# Tuning a minibinder against an mRNA interferase

The surface this binder covers on its target, an mRNA interferase from the Terrabacteria group, runs from a long loop, across a short strand, to the edge of a helix. The loop mixes aromatic, aliphatic and basic side chains. The strand offers a tyrosine, a methionine and exposed backbone, and the helix adds polar and charged groups.

Target sequence: MNENISRGQIYLADLEPTIGSEQGGARPVLILQNDIGNRHSPTTIIAAITSRIYTKHILPTHYMIPSSSGLTHDSIALLEQIRVIDKSRILKYLGTLTPNDMINIDQKIVISLGINNYYI

Starting binder, 80 residues: SEREELKRQIQKVADEIKAILDRVKDEVKGNKDDMEMYEFAKSVYRYLKLVVKSPDSIGSLKVLLRMGKARLEDLKKRFQ

The predicted pose of the binder on its target:
Amino acid sequence: MNENISRGQIYLADLEPTIGSEQGGARPVLILQNDIGNRHSPTTIIAAITSRIYTKHILPTHYMIPSSSGLTHDSIALLEQIRVIDKSRILKYLGTLTPNDMINIDQKIVISLGINNYYI
Amino acid sequence: SEREELKRQIQKVADEIKAILDRVKDEVKGNKDDMEMYEFAKSVYRYLKLVVKSPDSIGSLKVLLRMGKARLEDLKKRFQ
Repeated sequence: MNENISRGQIYLADLEPTIGSEQGGARPVLILQNDIGNRHSPTTIIAAITSRIYTKHILPTHYMIPSSSGLTHDSIALLEQIRVIDKSRILKYLGTLTPNDMINIDQKIVISLGINNYYI
Repeated sequence: SEREELKRQIQKVADEIKAILDRVKDEVKGNKDDMEMYEFAKSVYRYLKLVVKSPDSIGSLKVLLRMGKARLEDLKKRFQ
């Protein structure tokens, strides 16, 4: 069982069951929830990660993650696929993004959630 | 610097992609696979243009450069 998850960490997580176009299966996820929430809640907030970077259209809400971050392949964090999950879905620590990566991730979240600068 | 060199390479790849896309945009109509390749390359091109104006991490830039080169190679094989 995961002890202390932190924002910016990447874990393998079980996302089943899913419906439709939701990202399912056991796959890497990026922890987005603030660490006060991570410490005190039975749930956390994540973005899905995919390794299908050569067949998926790239969106402004995507962030490229090199394999050196603890992943098997170069991957994309999908900030349009944010969801809450129960911590029991978290299976295995894979790696941690740098603070600079998380600054850029924050910009993708702003775009995805339509916060101020992205209402058109 | 390494960041500036990566940005120069990304810009060069983006320009080459755009040149091919502009040349073939009417030609790809009526072929589903060509349209998909065109749209995929176009999405990558647009993203490369955004990144040149805003810094990402060195690692992320390297992944983007690889993705851009892959799309350029696909276009060259199909249309050159």

The binder's second and third helices lie against the target's I53–P60 loop and H62–I65 strand, while the loop connecting them reaches target D101 and N104. All structures and effects on binding described here are computed, not measured. Each mutant changes one binder residue in the best design so far and is compared with that design.

## G59A

What does adding a methyl group to this glycine in helix 3 do?

Result: Predicted binding is far weaker. Binder G59 only grazes target P66, and with alanine the binder has no reliable placement. Glycine may allow a close approach that leaves no room for a side chain.

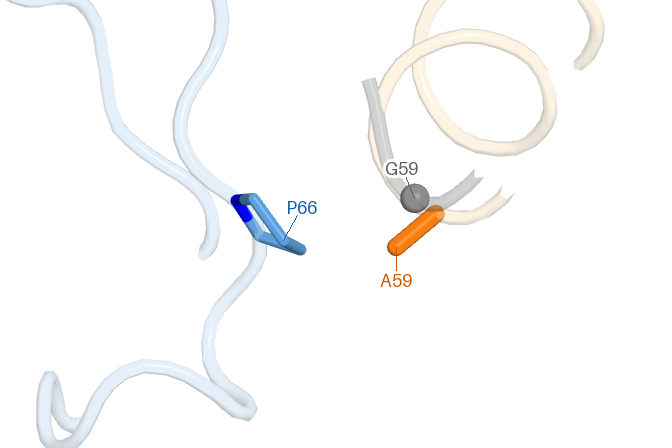
G59A beside target P66, with the old residue in gray, the new one in orange and the target's residues in blue. Each close-up shows one of several predicted models, with close polar atoms joined by dashes; the text counts only contacts that most of the models share.

## V63N

How does asparagine fare in place of valine in helix 3?

Result: It brings a large predicted loss. Valine nestles against target M64, P66 and D74, whereas the mutant yields no trustworthy complex. A polar amide probably suits this largely nonpolar patch poorly.

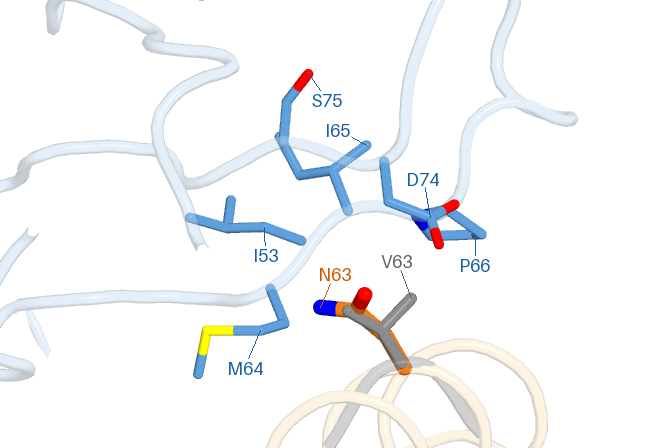
V63N, overlaid on the earlier design's pose, among target M64, P66 and D74.

## Y47I

What happens when a tyrosine in helix 2 becomes isoleucine?

Result: The mutant scores far below the start. Tyrosine rests against target I58, L59, P60 and M64, and hydrogen-bonds to K108 and the H62 backbone. Isoleucine lacks both its reach and its hydroxyl, which may be why the mutant's binding position is uncertain.

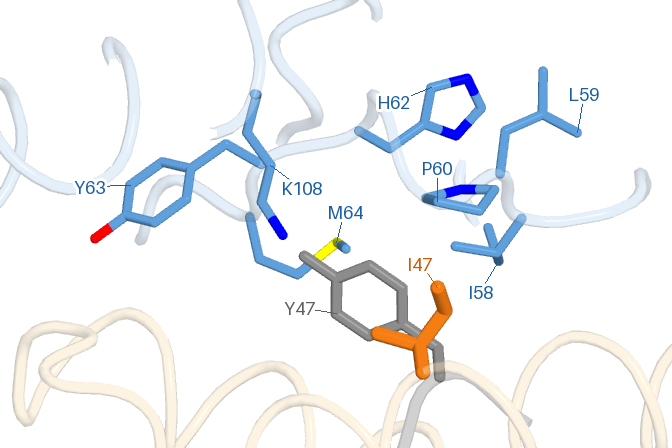
Y47I with target I58, P60, H62, M64 and K108.

## S43R

How does a long, charged arginine compare with serine in helix 2?

Result: Predicted binding weakens sharply. Serine sits against target H57 and hydrogen-bonds to the I58 backbone. No dependable arrangement emerges with arginine, whose bulky, positive tip may be hard to accommodate near target K56 and H57.

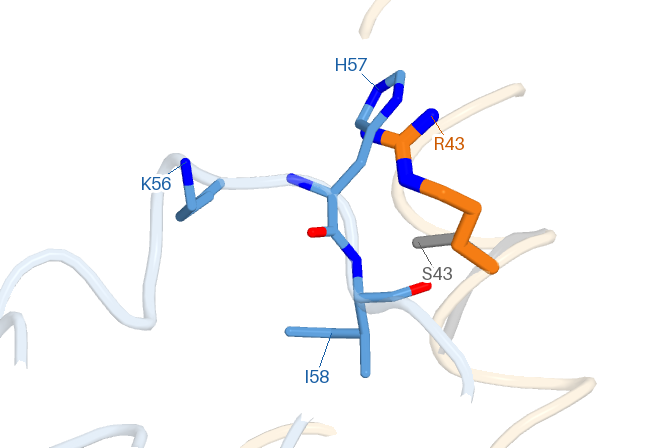
S43R, overlaid on the earlier design's pose, near target K56, H57 and I58.

## F40S

What follows from trading a phenylalanine in helix 2 for serine?

Result: A large predicted gain follows, and F40S is carried forward. Phenylalanine contacts target Y54, T55, K56 and H57, while serine keeps only H57. Elsewhere, however, binder S43 now packs against target I58, binder M67 meets target Y54, and binder R71 hydrogen-bonds to the target's I53 backbone. The ring seems to keep the loop from settling against these neighbours.

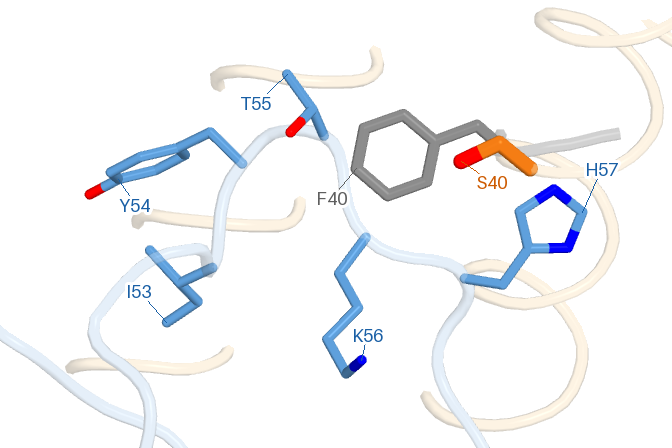
F40S beside the target loop from I53 to H57.

## E39L

Does it matter if the neighbouring glutamate in helix 2 becomes leucine?

Result: Predicted binding is about the same, and E39 stays. Both side chains merely brush target H57, so neither charge nor a nonpolar surface appears to count for much here.

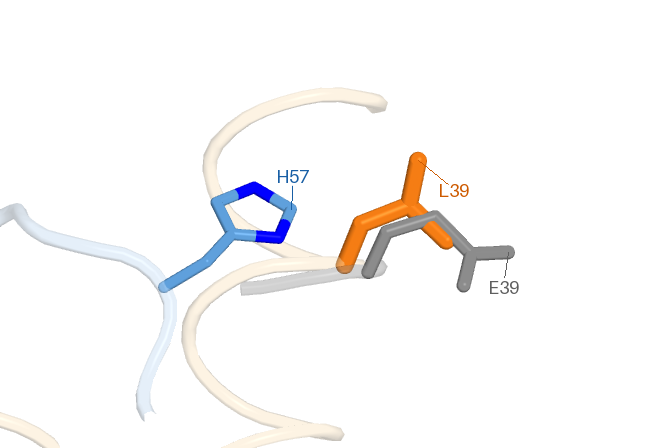
E39L next to target H57.

## P55N

What does asparagine do in place of proline in the binder's connecting loop?

Result: Predicted binding is stronger, making F40S + P55N the best design so far. The proline's backbone hydrogen-bonds to target N104, and the asparagine's reaches both N100 and N104. Removing the proline ring frees a backbone NH and relaxes the chain, which may help it meet the target helix.

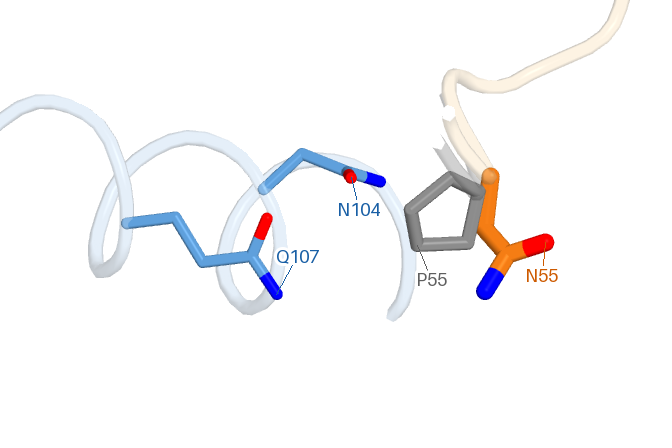
P55N near target N104 and Q107.

## V63L

How does position 63 in helix 3 respond to a larger nonpolar residue?

Result: The mutant scores far below the best design so far. Leucine keeps target M64 and D74 but exchanges P66 for I65, and binder R71 loses its contact with target T55. Together with V63N, this suggests that the site selects for valine's shape as well as its hydrophobicity.

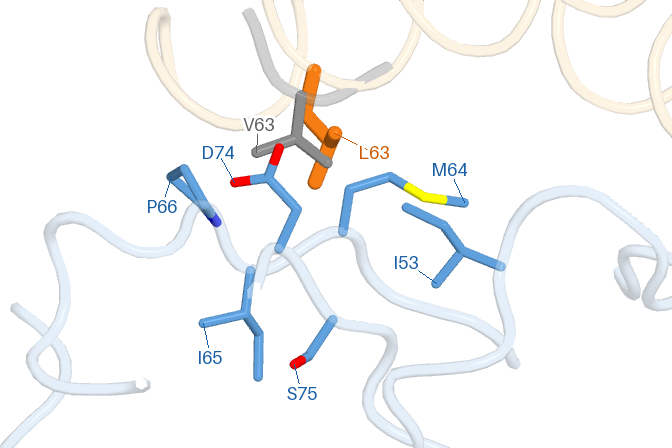
V63L among target M64, I65, P66 and D74.

## S60T

What if this serine in helix 3 gains a methyl group?

Result: The predicted loss is large. Threonine retains the packing and backbone hydrogen bond with target M64 but gives up Y63. Binder D56 also loses target Y63, binder Y47 loses target M64, and binder N55 loses its bond to target N104. The branch probably nudges a tight interface out of position.

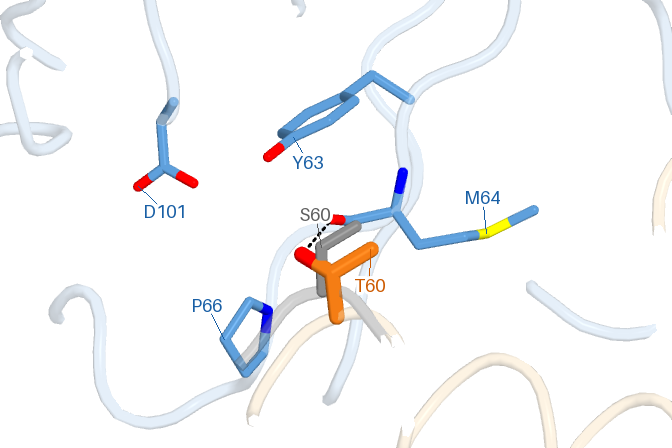
S60T with target Y63, M64, P66 and D101.

## S40Y

How does tyrosine, a ring with a hydroxyl, fare at position 40 in helix 2?

Result: Predicted binding is much weaker. Where serine leans only on target H57, tyrosine contacts Y54, K56 and H57 and hydrogen-bonds to the backbone of I53, Y54 and T55. Meanwhile, binder R71 loses its bonds to the target's I53 and Y54 backbone and its packing with T55. The ring apparently displaces a more valuable partner.

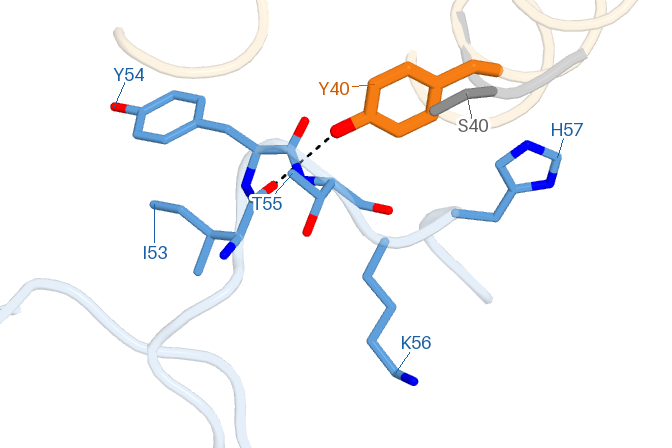
S40Y against target I53, Y54, T55, K56 and H57.

## N55S

What does the shorter serine do at position 55 of the connecting loop?

Result: It scores below asparagine. Both use their backbone to bond with target N100 and N104, and serine adds a side-chain hydrogen bond to N104. These contacts do not explain the loss.

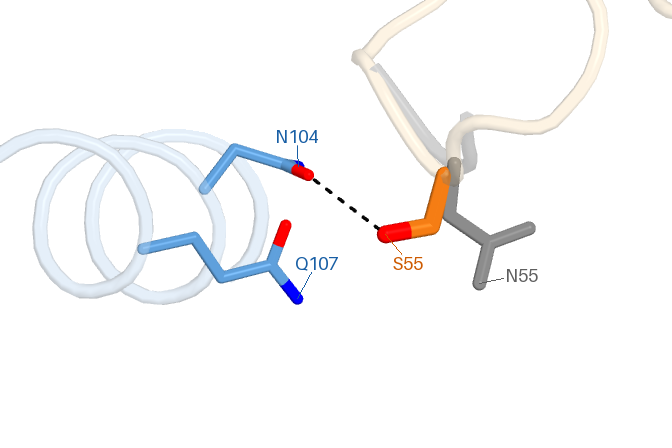
N55S near target N104 and Q107.

## S57K

What happens when lysine replaces serine further along that loop?

Result: Predicted binding drops steeply. Serine hydrogen-bonds to target D101 and, through its own backbone, to Y63. Lysine forms a salt bridge with D101 and touches target P66, but the Y63 bond disappears, as do binder N55's bonds to target N100 and N104. Helix 2 gains some contacts, yet disturbing the connecting loop seems to cost more.

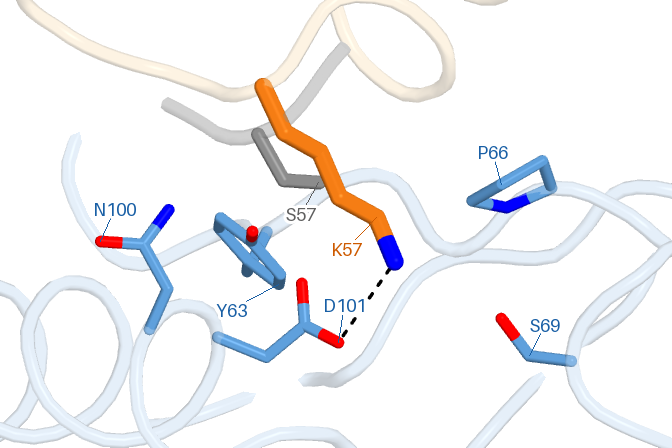
S57K with target Y63, P66, N100 and D101.

## L64T

How does a smaller, more polar threonine compare with leucine in helix 3?

Result: It gives a predicted gain, so F40S + P55N + L64T becomes the best design so far. Leucine presses against target M64, which threonine hardly reaches. Binder Y47 also loses packing with target L59 and P60, as does binder S60 with target M64. The contacts offer no clear reason for the improvement.

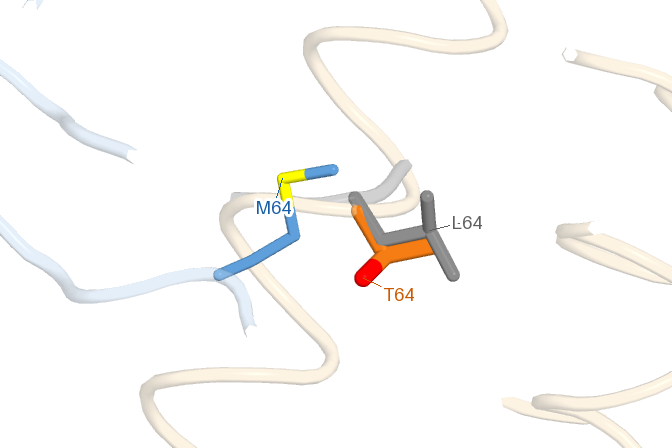
L64T beside target M64.

## S40N

What does asparagine do at position 40 in helix 2?

Result: The mutant scores about level with the best design so far, which keeps serine. In this design serine only skims target T55, K56 and H57, while asparagine hydrogen-bonds to H57. Across the four residues tried here, avoiding a bulky ring seems to matter more than adding a bond.

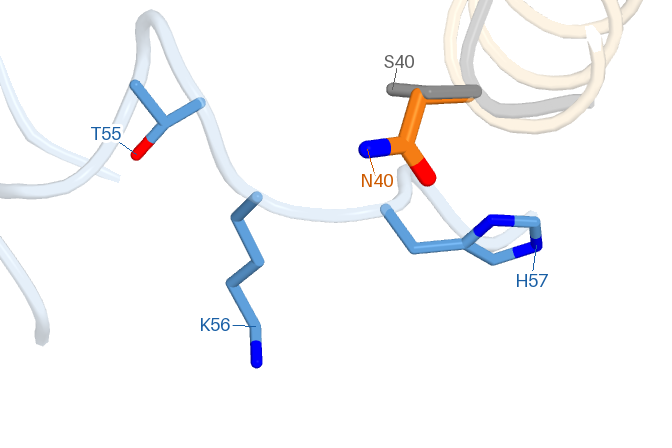
S40N near target T55, K56 and H57.

## R3Q

What is the effect of removing a positive charge from helix 1?

Result: Predicted binding is essentially unchanged, and R3 stays. Arginine makes only glancing contact with target N100, and glutamine has no lasting contact, as expected for a position on the fringe of the interface.

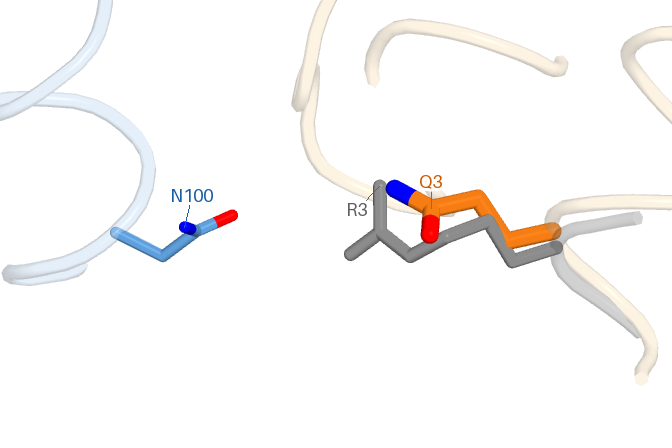
R3Q and target N100.

## R71E

What does reversing this charge in helix 3 do?

Result: Predicted binding is weaker. Arginine hydrogen-bonds to the backbone of target I53, Y54 and K56 and lies along Y54 and T55. Glutamate cannot donate such bonds and makes no stable contact, which likely explains the loss. New contacts with target K56, including a salt bridge from binder E36, do not make up for it.

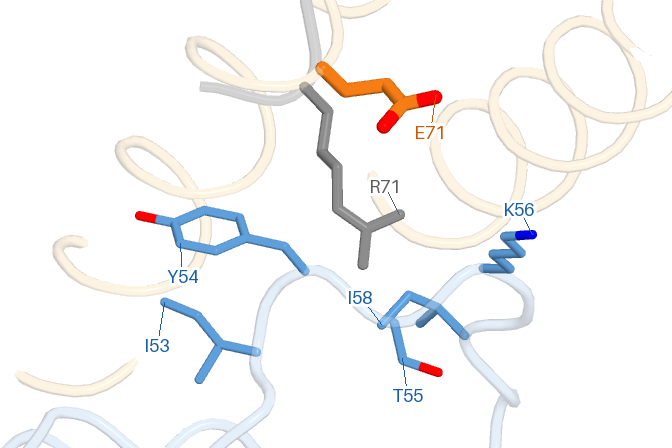
R71E beside target I53, Y54, T55 and K56.

## S43M

How does a long but uncharged methionine fare at position 43 in helix 2?

Result: It scores about the same, and serine is retained. Methionine gives up serine's packing with target H57 and I58 and its bond to the I58 backbone, only brushing I58, L59 and P60. Binder V44, M67 and R71 all gain contact with target I58, perhaps compensating. The loss with S43R may therefore reflect arginine's charged tip more than the missing bond.

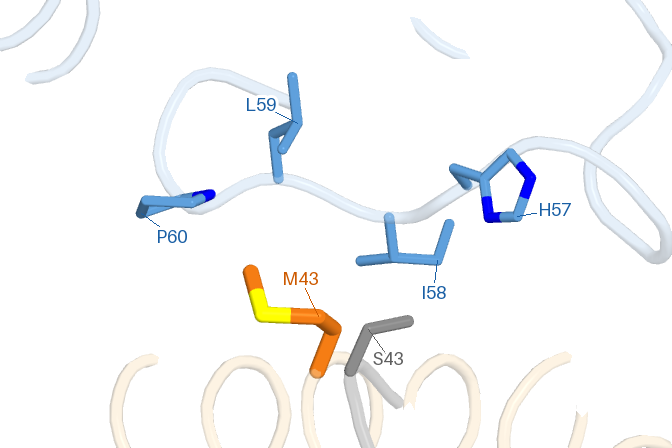
S43M with target H57, I58, L59 and P60.

## N55H

What happens with histidine at position 55 of the connecting loop?

Result: Predicted binding holds steady, and asparagine stays. Histidine preserves both backbone hydrogen bonds to target N100 and N104. This fits a position that works mainly through its backbone, although N55S shows that the side chain still matters.

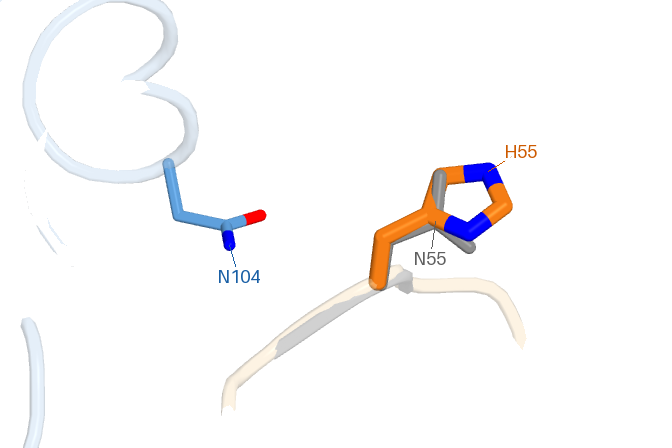
N55H next to target N104.

## S60W

How does position 60 in helix 3 respond to tryptophan?

Result: The mutant scores far below the best design so far. Serine tucks against target Y63 and bonds to the M64 backbone, while tryptophan leaves the binder without a credible bound position. As with threonine, lack of space is the likely cause.

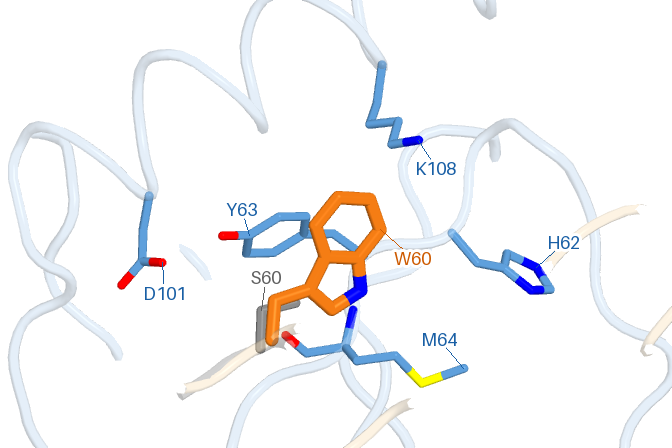
S60W among target H62, Y63, M64, D101 and K108.

## The overall best design

F40S + P55N + L64T is the overall best and scores far above the start, with a confidently predicted interface.

Final sequence: SEREELKRQIQKVADEIKAILDRVKDEVKGNKDDMEMYESAKSVYRYLKLVVKSNDSIGSLKVTLRMGKARLEDLKKRFQ

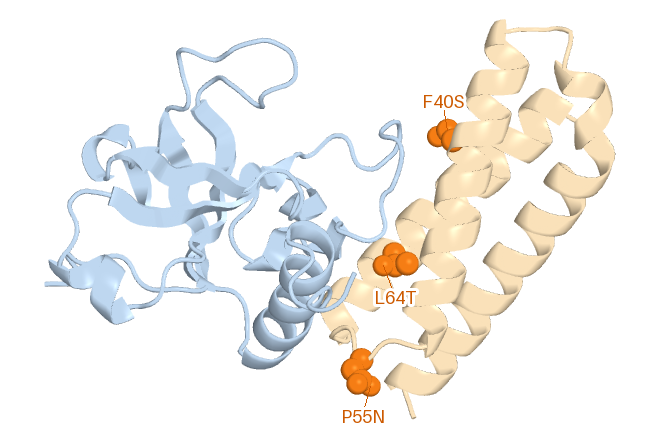
The final complex, with the target in pale blue, the binder in pale orange and the side chains of F40S + P55N + L64T as orange spheres.

## What this target wants from a binder

Around the target strand, the predictions favor a close fit. Binder G59 and S60 stay small, with the serine bonding to the target's M64 backbone. Binder V63 supplies a compact nonpolar group against target M64 and P66, and binder Y47 spans target I58, H62 and M64 with its ring and hydroxyl. Threonine is preferred to leucine at binder position 64. Binder R66 forms a salt bridge with target D74, though no mutant tests it.

Along the target's long loop, they favor arginine at binder position 71 to donate hydrogen bonds to the backbone, with a small polar residue, serine or asparagine, at position 40. Serine or methionine serves at position 43. Facing the target helix, they favor asparagine or histidine at binder position 55 and serine at 57.

The changes to avoid in the binder are aromatic rings at 40, extra bulk at 59, 60 or 63, a polar amide at 63, isoleucine at 47, long positive side chains at 43 or 57, and a negative charge at 71. On this surface, a residue that adds contacts of its own can still weaken predicted binding when its neighbours lose theirs.